A proline sits in a short loop of the histone acetyltransferase HPA2 from Vibrio ishigakensis, and both helices of a 90-residue minibinder meet it. The rest of the site includes an isoleucine on a strand and a helix ending in small and aliphatic residues. All structures and effects on binding described here are computed predictions, not measurements.

The target sequence is MSIISKVRIATLSDAETLLPLWLDLYRFHIAELGGKLNRAEIETQLNNYLSHPECLHLLAERNGEVVGFVAGELSRFSSPLKPSSYIGSIDHWYVSKDARELGVGRALLQKIELAFGGLGAQKVQVEVWDFNKKALKYYQKQGYRAHIQVLEKTL

The starting binder, which is the first working design, is SKEQMKELARLIRIARKAFRVALKPYRRYNKVRKELEKAGGGASDGLKAAFAKAKAANRPKLAEHLRRLQEFLDYADQVAEDERKRRNNN

The two are predicted to dock like this:
């Protein structure tokens, strides 16, 4: 497996470079789930991840070009059923088609897991759309296991 | 090594402190930002000034947190690379 050049924390100065990749991620999901691409709302989401101290946005570079990213958030989970704990949540994870199969996705996941753990998370979780069997299989290979299921019924 | 593990612990302790320091200015910034959004074009000069002040207080704390976290991640990469080289050389 080849090592890509670098995974680093993104900042607000990276927003313009990241936006095309964020749009591609949403296009992938719209193709399967339906809906309309709302560029302004996606830009707001991106900027929120880059500006919130409880959020974490990493990016992967290859030859000076951004080829992937991961974004998530650290939160304190509390319920009547369990003592409070910190949980990292991976909300978005994307690698450009041209950079796939080069270990970029693995490098991004390992880094955000390390960052969440360093900041005190005892667990990391991810929500995967049911249609995305490839991503689900990949997460399972990385040691993720089903924790909760969301079921829906049309009324 | 033992020295590397102590340095990782030091770096993440600093990053955790910077994280905690960033939370309060962010809460103020976010609160004022929401008030400004609610006011829209009708925002007073006083509210605009409060937003600029809150933004200026927030930015350096966020930047410090991210910088310290990046230092931890960079050192962790170096430790992992040293371990990989050690294994490959044995």
């Amino acid at each position: 497996m080849s090592i890509i050049s670098k995974v680093r924390i993104a900042t607000l100065s990276d927003a313009e470079t990241l936006l095309p990749l964020w749009l591609d991620l949403y296009r992938f999901h719209i193709a399967e789930l339906g809906g309309k691409l709302n560029r302004a709302e996606i830009e707001t989401q991106l900027n929120n991840y880059l500006s919130h101290p409880e959020c974490l946005h990493l990016l992967a570079e290859r030859n000076g070009e951004v080829v992937g990213f991961v974004a998530g958030e650290l939160s304190r989970f509390s319920s009547p059923l369990k003592p409070s704990s910190y949980i990292g949540s991976i909300d978005h994870w994307y690698v450009s088609k041209d950079a796939r199969e080069l270990g970029v996705g693995r490098a991004l996941l390992q880094k955000i897991e390390l960052a969440f753990g360093g900041l005190g998370a005892q667990k990391v979780q991810v929500e995967v759309w049911d249609f995305n069997k490839k991503a689900l299989k990949y997460y399972q290979k990385q040691g993720y296991r089903a924790h909760i299921q969301v079921l829906e019924k049309t009324l | 090594s033992k020295e590397q593990m102590k340095e990782l612990a030091r770096l993440i302790r600093i990053a955790r402190k910077a994280f905690r320091v960033a939370l309060k200015p962010y809460r103020r910034y976010n609160k004022v930002r929401k008030e400004l959004e609610k006011a829209g074009g009708g925002a007073s000069d006083g509210l605009k000034a409060a937003f600029a002040k809150a933004k200026a207080a927030n930015r350096p704390k966020l930047a410090e947190h991210l910088r310290r976290l990046q230092e931890f991640l960079d050192y962790a990469d170096q430790v992992a690379e040293d371990e990989r080289k050690r294994r490959n050389n044995n």

The first mutant is Leu73Phe. In the binder's second helix, Leu73 lies against target Ile9, Lys111, Leu114 and Ala115. Of the two, the working design is predicted to be by far the better binder. The mutant cannot be placed reliably on the target, perhaps because a rigid aromatic ring is too large for the space between strand and helix.

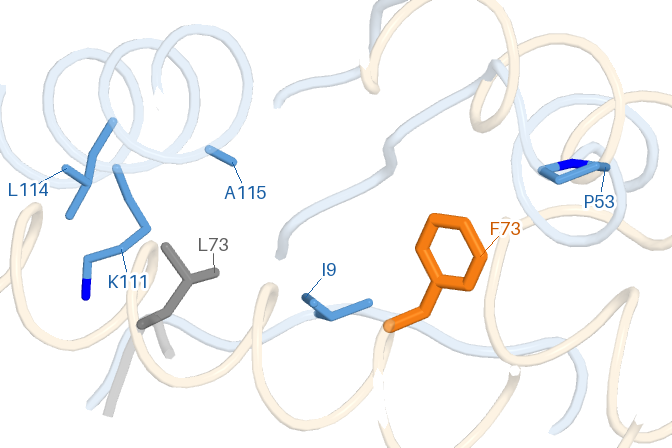
Leu73Phe laid onto the earlier pose, with the old side chain in gray, the new in orange, and target residues including Ile9, Lys111, Leu114 and Ala115 in blue. Only one of the repeated predictions is pictured each time, with dashes for its possible hydrogen bonds; the text follows the consensus of the predictions, so the two can differ.

Gln70Tyr replaces a residue one turn earlier that touches target Arg8 and Ile9 and hydrogen-bonds to the Ile9 backbone. Relative to the working design, the mutant is predicted to bind far worse. No dependable complex emerges. A tyrosine probably cannot put its hydroxyl where the glutamine amide meets the strand.

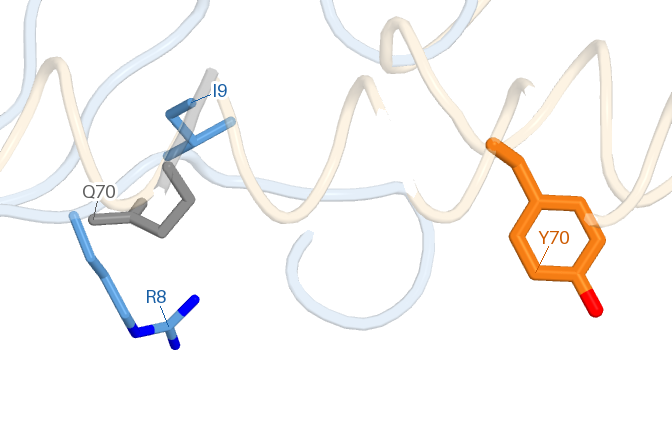
Gln70Tyr laid onto the earlier pose, beside target Arg8 and Ile9.

Gln70Arg exchanges the same strand-bound glutamine for a longer, charged residue. With this mutation included, the binder is expected to underperform the working design by a wide margin. Its placement is again uncertain. Arginine can donate hydrogen bonds, but it may overshoot the backbone, and it would bring positive charge near target Arg8.

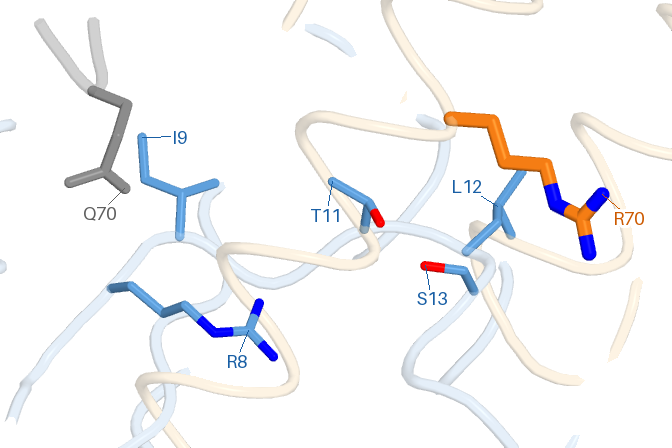
Gln70Arg laid onto the earlier pose, with target Arg8, Ile9, Thr11, Leu12 and Ser13.

His65Tyr alters a second-helix residue that rests against target Leu119. Here the better predicted binder is the mutant, which becomes the working design. Tyr65 keeps Leu119 and also reaches Pro53, while binder Tyr26 gains target Ser51 and binder Arg59 gains target Leu12. A ring spanning loop and helix may help seat this design, although the benefit could also lie in the more distant adjustments.

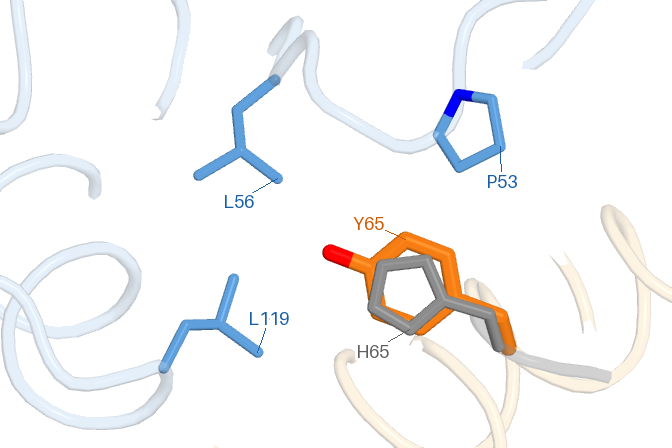
His65Tyr with target Pro53, Leu56 and Leu119.

Ile12His changes a residue of the binder's first helix that touches target Gly118. Compared with the working design, it is predicted to bind worse. His12 keeps that contact and hydrogen-bonds to the Gly118 backbone, binder Tyr65 bonds to the backbone of target Pro53, and binder Ala76 meets target Leu114. These gains do not explain the decline, though the cost of taking a polar ring out of water might contribute.

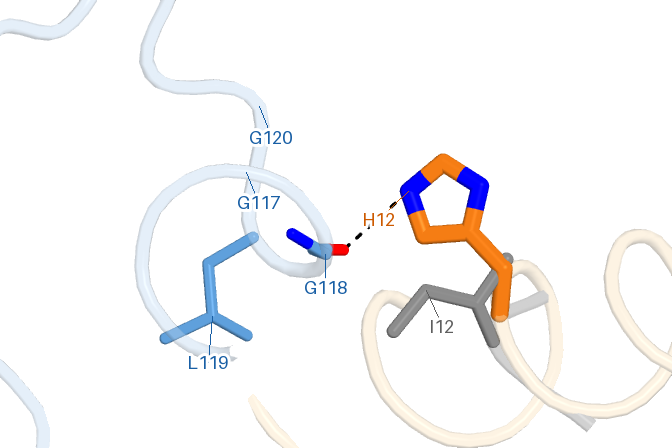
Ile12His with target Gly117, Gly118, Leu119 and Gly120.

Gln70Ile puts a branched hydrocarbon in place of the glutamine that contacts target Arg8 and Ile9. As long as it is present, the binder is expected to fall far short of the working design. No trustworthy arrangement is found, and an isoleucine side chain cannot hydrogen-bond. Since aromatic, basic and aliphatic replacements all fare alike, the position seems to need glutamine's particular combination of reach and amide chemistry.

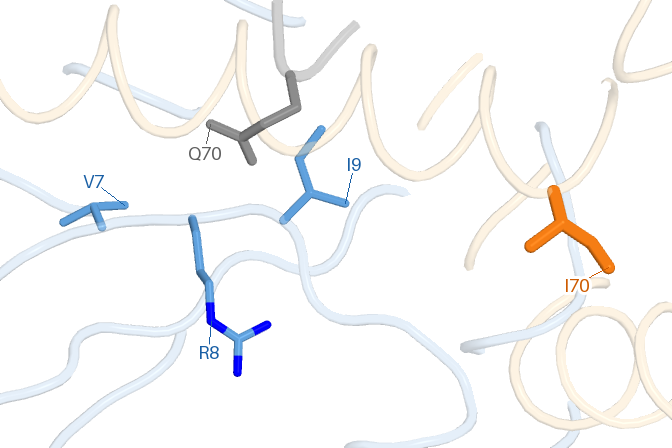
Gln70Ile laid onto the earlier pose, with target Val7, Arg8 and Ile9.

Ala15Leu/Asn58His changes one residue in each binder helix, neither in consistent contact with the target. Between this mutant and the working design, the prediction favors the mutant, and both mutations are carried forward. Leu15 covers target Gly118 and Leu119, and His58 hydrogen-bonds to the backbone of target Ser51. Binder Arg16 and Tyr65 gain bonds to the backbones of target Gly117 and Pro53, respectively. Binder Leu69 trades target Leu119 for Ala115, and binder Ile12 leaves Gly118. Both larger side chains plausibly fill gaps at the interface, but their contributions cannot be separated.

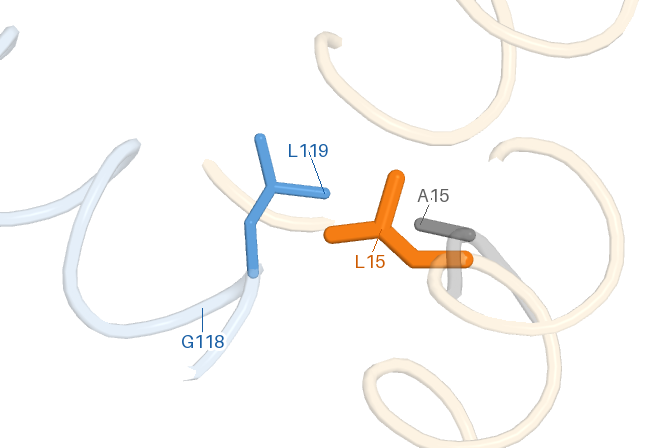
Ala15Leu with target Gly118 and Leu119.

Ile14Glu/Arg86Lys also changes a residue in each helix with no regular target contact. Relative to the working design, it is predicted to bind about the same, and it is not kept. Neither new side chain engages the target, which probably explains why even the added negative charge matters little.

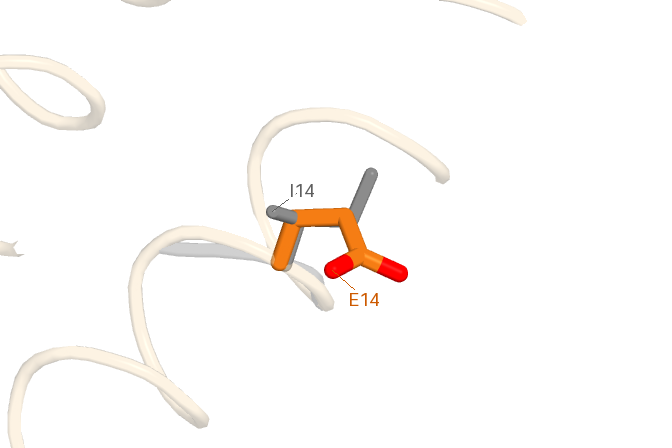
Ile14Glu, with no target residue close enough to be drawn.

Tyr65His restores the original residue where tyrosine now touches target Pro53 and Leu119 and bonds to the Pro53 backbone. With the reversion included, the binder is expected to track the working design closely, so Tyr65 stays. His65 lacks the Leu119 contact but keeps both interactions with Pro53, and binder Leu66 gains target Thr11. Tyrosine's earlier advantage thus appears to depend on context: with Leu15 and His58 present, either ring serves, perhaps because Leu15 now covers Leu119.

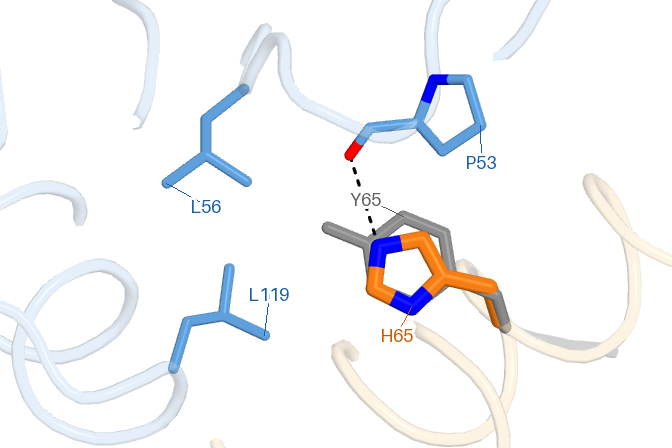
Tyr65His with target Pro53, Leu56 and Leu119.

In Arg33Gln/Leu69Met, the old arginine only grazes target Asn48, while the leucine lies against target Ile9 and Ala115. Neither this mutant nor the working design is clearly the better predicted binder, and the working design stands. Gln33 has no lasting contact, whereas Met69 keeps the leucine's partners and adds Leu119. A flexible hydrophobic chain seems to fit here, though the pair brings no net gain.

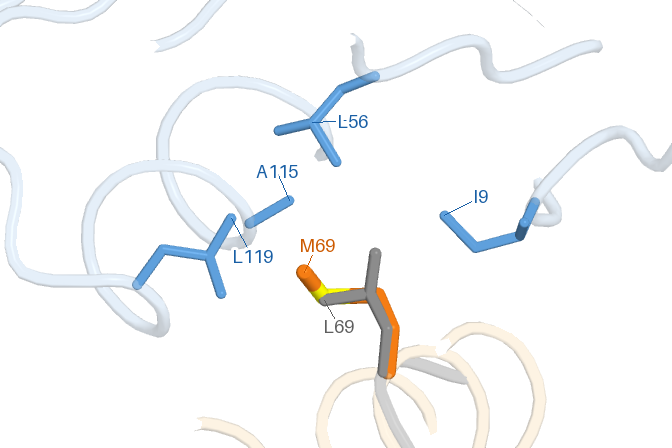
Leu69Met with target Ile9, Leu56, Ala115 and Leu119.

Phe72Tyr adds a hydroxyl to a second-helix ring that by now lies over target Leu114 and Gly118. Its predicted binding is much the same as the working design's, and Phe72 is retained. Tyr72 keeps both contacts and hydrogen-bonds to the backbone of each residue. The shared ring probably does the useful work, with the new bonds merely replacing ones to water.

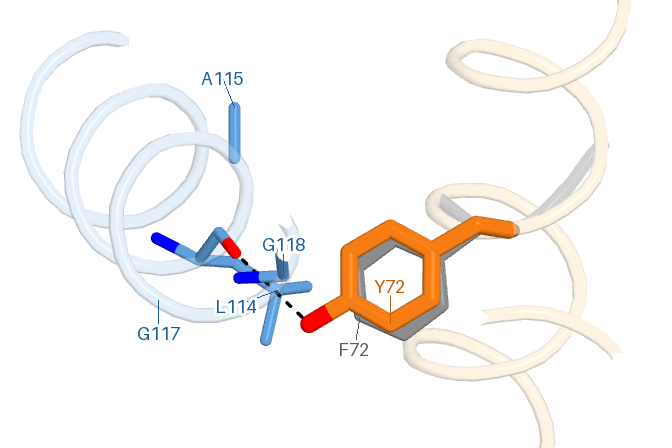
Phe72Tyr with target Leu114, Ala115, Gly117 and Gly118.

Phe72Lys replaces that same ring over target Leu114 and Gly118 with a flexible, charged chain. A binder carrying it is expected to underperform the working design severely. The complex is too uncertain to assign contacts. Glycine leaves the target helix exposed to a flat partner, and lysine presumably covers it poorly while bringing charge to a largely nonpolar patch.

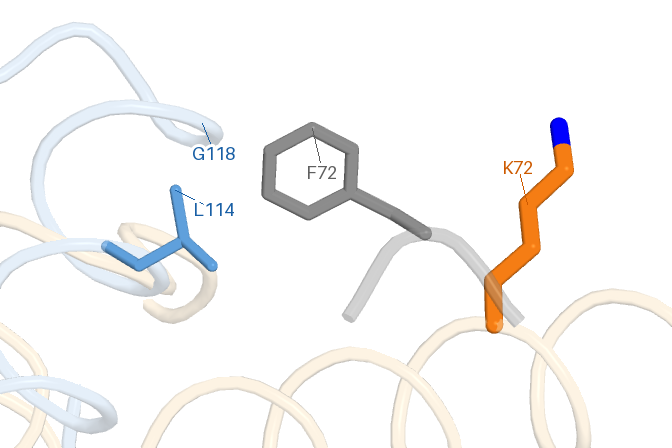
Phe72Lys laid onto the earlier pose, with target Leu114 and Gly118.

Leu69Ile/Leu73Asn changes two binder leucines that both touch target Ile9 and Ala115, with Leu73 also reaching Lys111 and Leu114. Of the two designs, the working design is predicted to bind better. Ile69 keeps only Ile9. Asn73 touches Ala115 and bonds to the backbones of Lys111 and Ala115, but leaves Ile9 and Leu114. Binder Leu66 and Asp77 add contacts with target Thr11 and Lys111, while binder Arg16 and His58 lose their bonds to target Gly117 and Ser51. Thinner hydrophobic coverage is a likely cause, although neither mutation can be blamed individually.

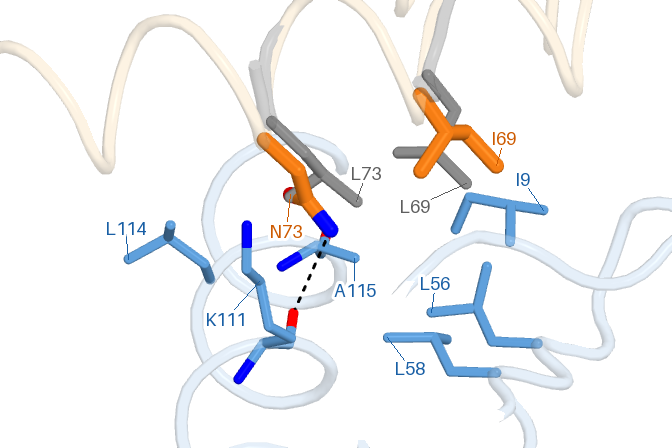
Leu69Ile/Leu73Asn with target Ile9, Leu56, Leu58, Lys111, Leu114 and Ala115.

Ala22Tyr/Leu66Phe enlarges a first-helix alanine resting on target Pro53 and a second-helix leucine touching target Ile9. Relative to the working design, it is predicted to bind far worse. Both rings keep the old partners; Tyr22 also bonds to the backbone of target Ser51, and Phe66 reaches target Thr11 and Leu50. Binder Tyr26 gains a bond to target His52 but leaves Ser51, His58 loses its Ser51 bond, and Arg59 parts from target Leu12. The added bulk may displace neighboring contacts, and either ring or both could be responsible.

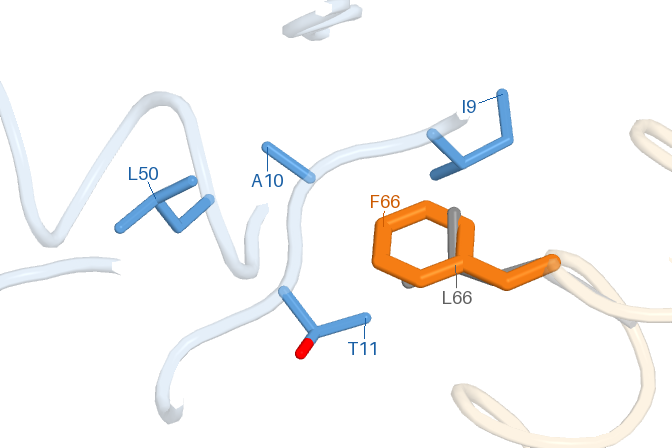
Leu66Phe with target Ile9, Ala10, Thr11 and Leu50.

Arg33Ser/Phe72Tyr changes the arginine that brushes target Asn48 and the ring over target Leu114 and Gly118. With both mutations included, the binder is expected to stay level with the working design, and neither is adopted. Ser33 makes no persistent contact, and Tyr72 keeps the ring's partners while bonding to the Leu114 backbone. As Phe72Tyr alone makes little predicted difference, Arg33 appears dispensable.

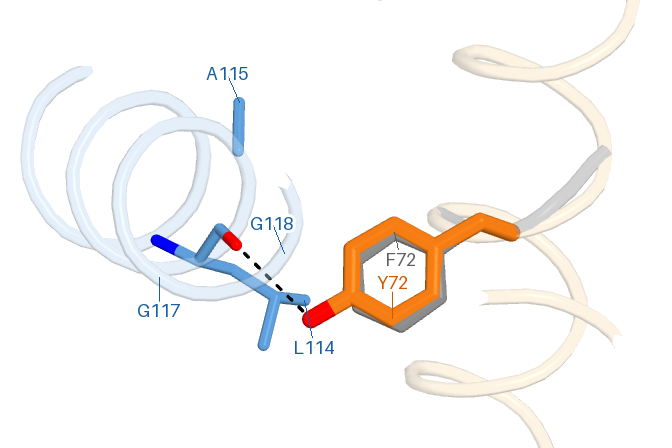
Phe72Tyr with target Leu114, Ala115, Gly117 and Gly118.

Leu73Ile substitutes an isomer for the leucine among target Ile9, Lys111, Leu114 and Ala115. The prediction favors neither mutant nor working design, so Leu73 remains. Ile73 keeps all these partners except Leu114, which binder Phe72 also loses, and binder Asp77 makes additional contact with Lys111. Unlike phenylalanine, an aliphatic residue of leucine's size seems to fit despite different branching.

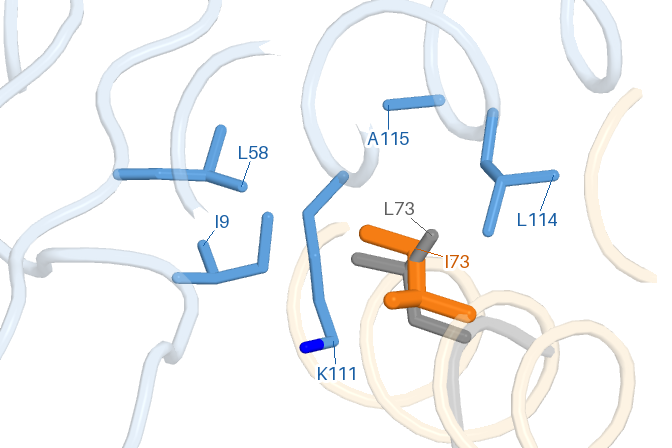
Leu73Ile with target Ile9, Leu58, Lys111, Leu114 and Ala115.

The best design overall is Ala15Leu/Asn58His/His65Tyr, which has a confidently modelled interface and is predicted to bind far better than the starting binder.

Its sequence is SKEQMKELARLIRILRKAFRVALKPYRRYNKVRKELEKAGGGASDGLKAAFAKAKAAHRPKLAEYLRRLQEFLDYADQVAEDERKRRNNN

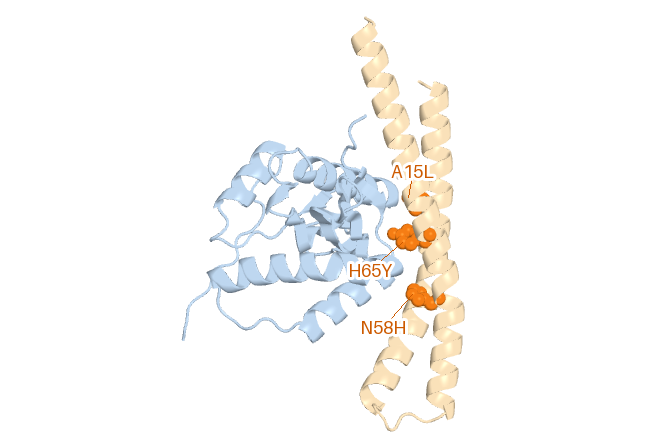
The whole final complex, with the target in pale blue, the binder in pale orange and the side chains that differ from the start as orange spheres.

Against this target, the predictions favor a binder whose second helix lays hydrophobic side chains between the Ile9 strand and the helix bearing Leu114 and Ala115. Binder position 70 calls for glutamine, bonded to the Ile9 backbone. Position 73 suits leucine or isoleucine, position 72 phenylalanine or tyrosine, and position 69 leucine or, apparently, methionine. Around target Pro53, position 65 takes tyrosine or, in the improved design, histidine. Leu15 over target Gly118 and Leu119 and His58 at target Ser51 are favored as a pair. Binder Phe19 and Tyr26 at the proline loop, Arg16 at the glycine backbones and the salt bridge from Asp77 to target Lys111 complete the main contacts, though their importance is untested. Positions 14, 33 and 86 seem tolerant.

The predictions disfavor tyrosine, arginine or isoleucine at binder position 70, phenylalanine at 73, lysine at 72 and histidine at 12, along with the pairs Leu69Ile/Leu73Asn and Ala22Tyr/Leu66Phe. Extra hydrogen bonds do not by themselves ensure stronger predicted binding, and added bulk seems most useful where the original residue does not yet reach the target.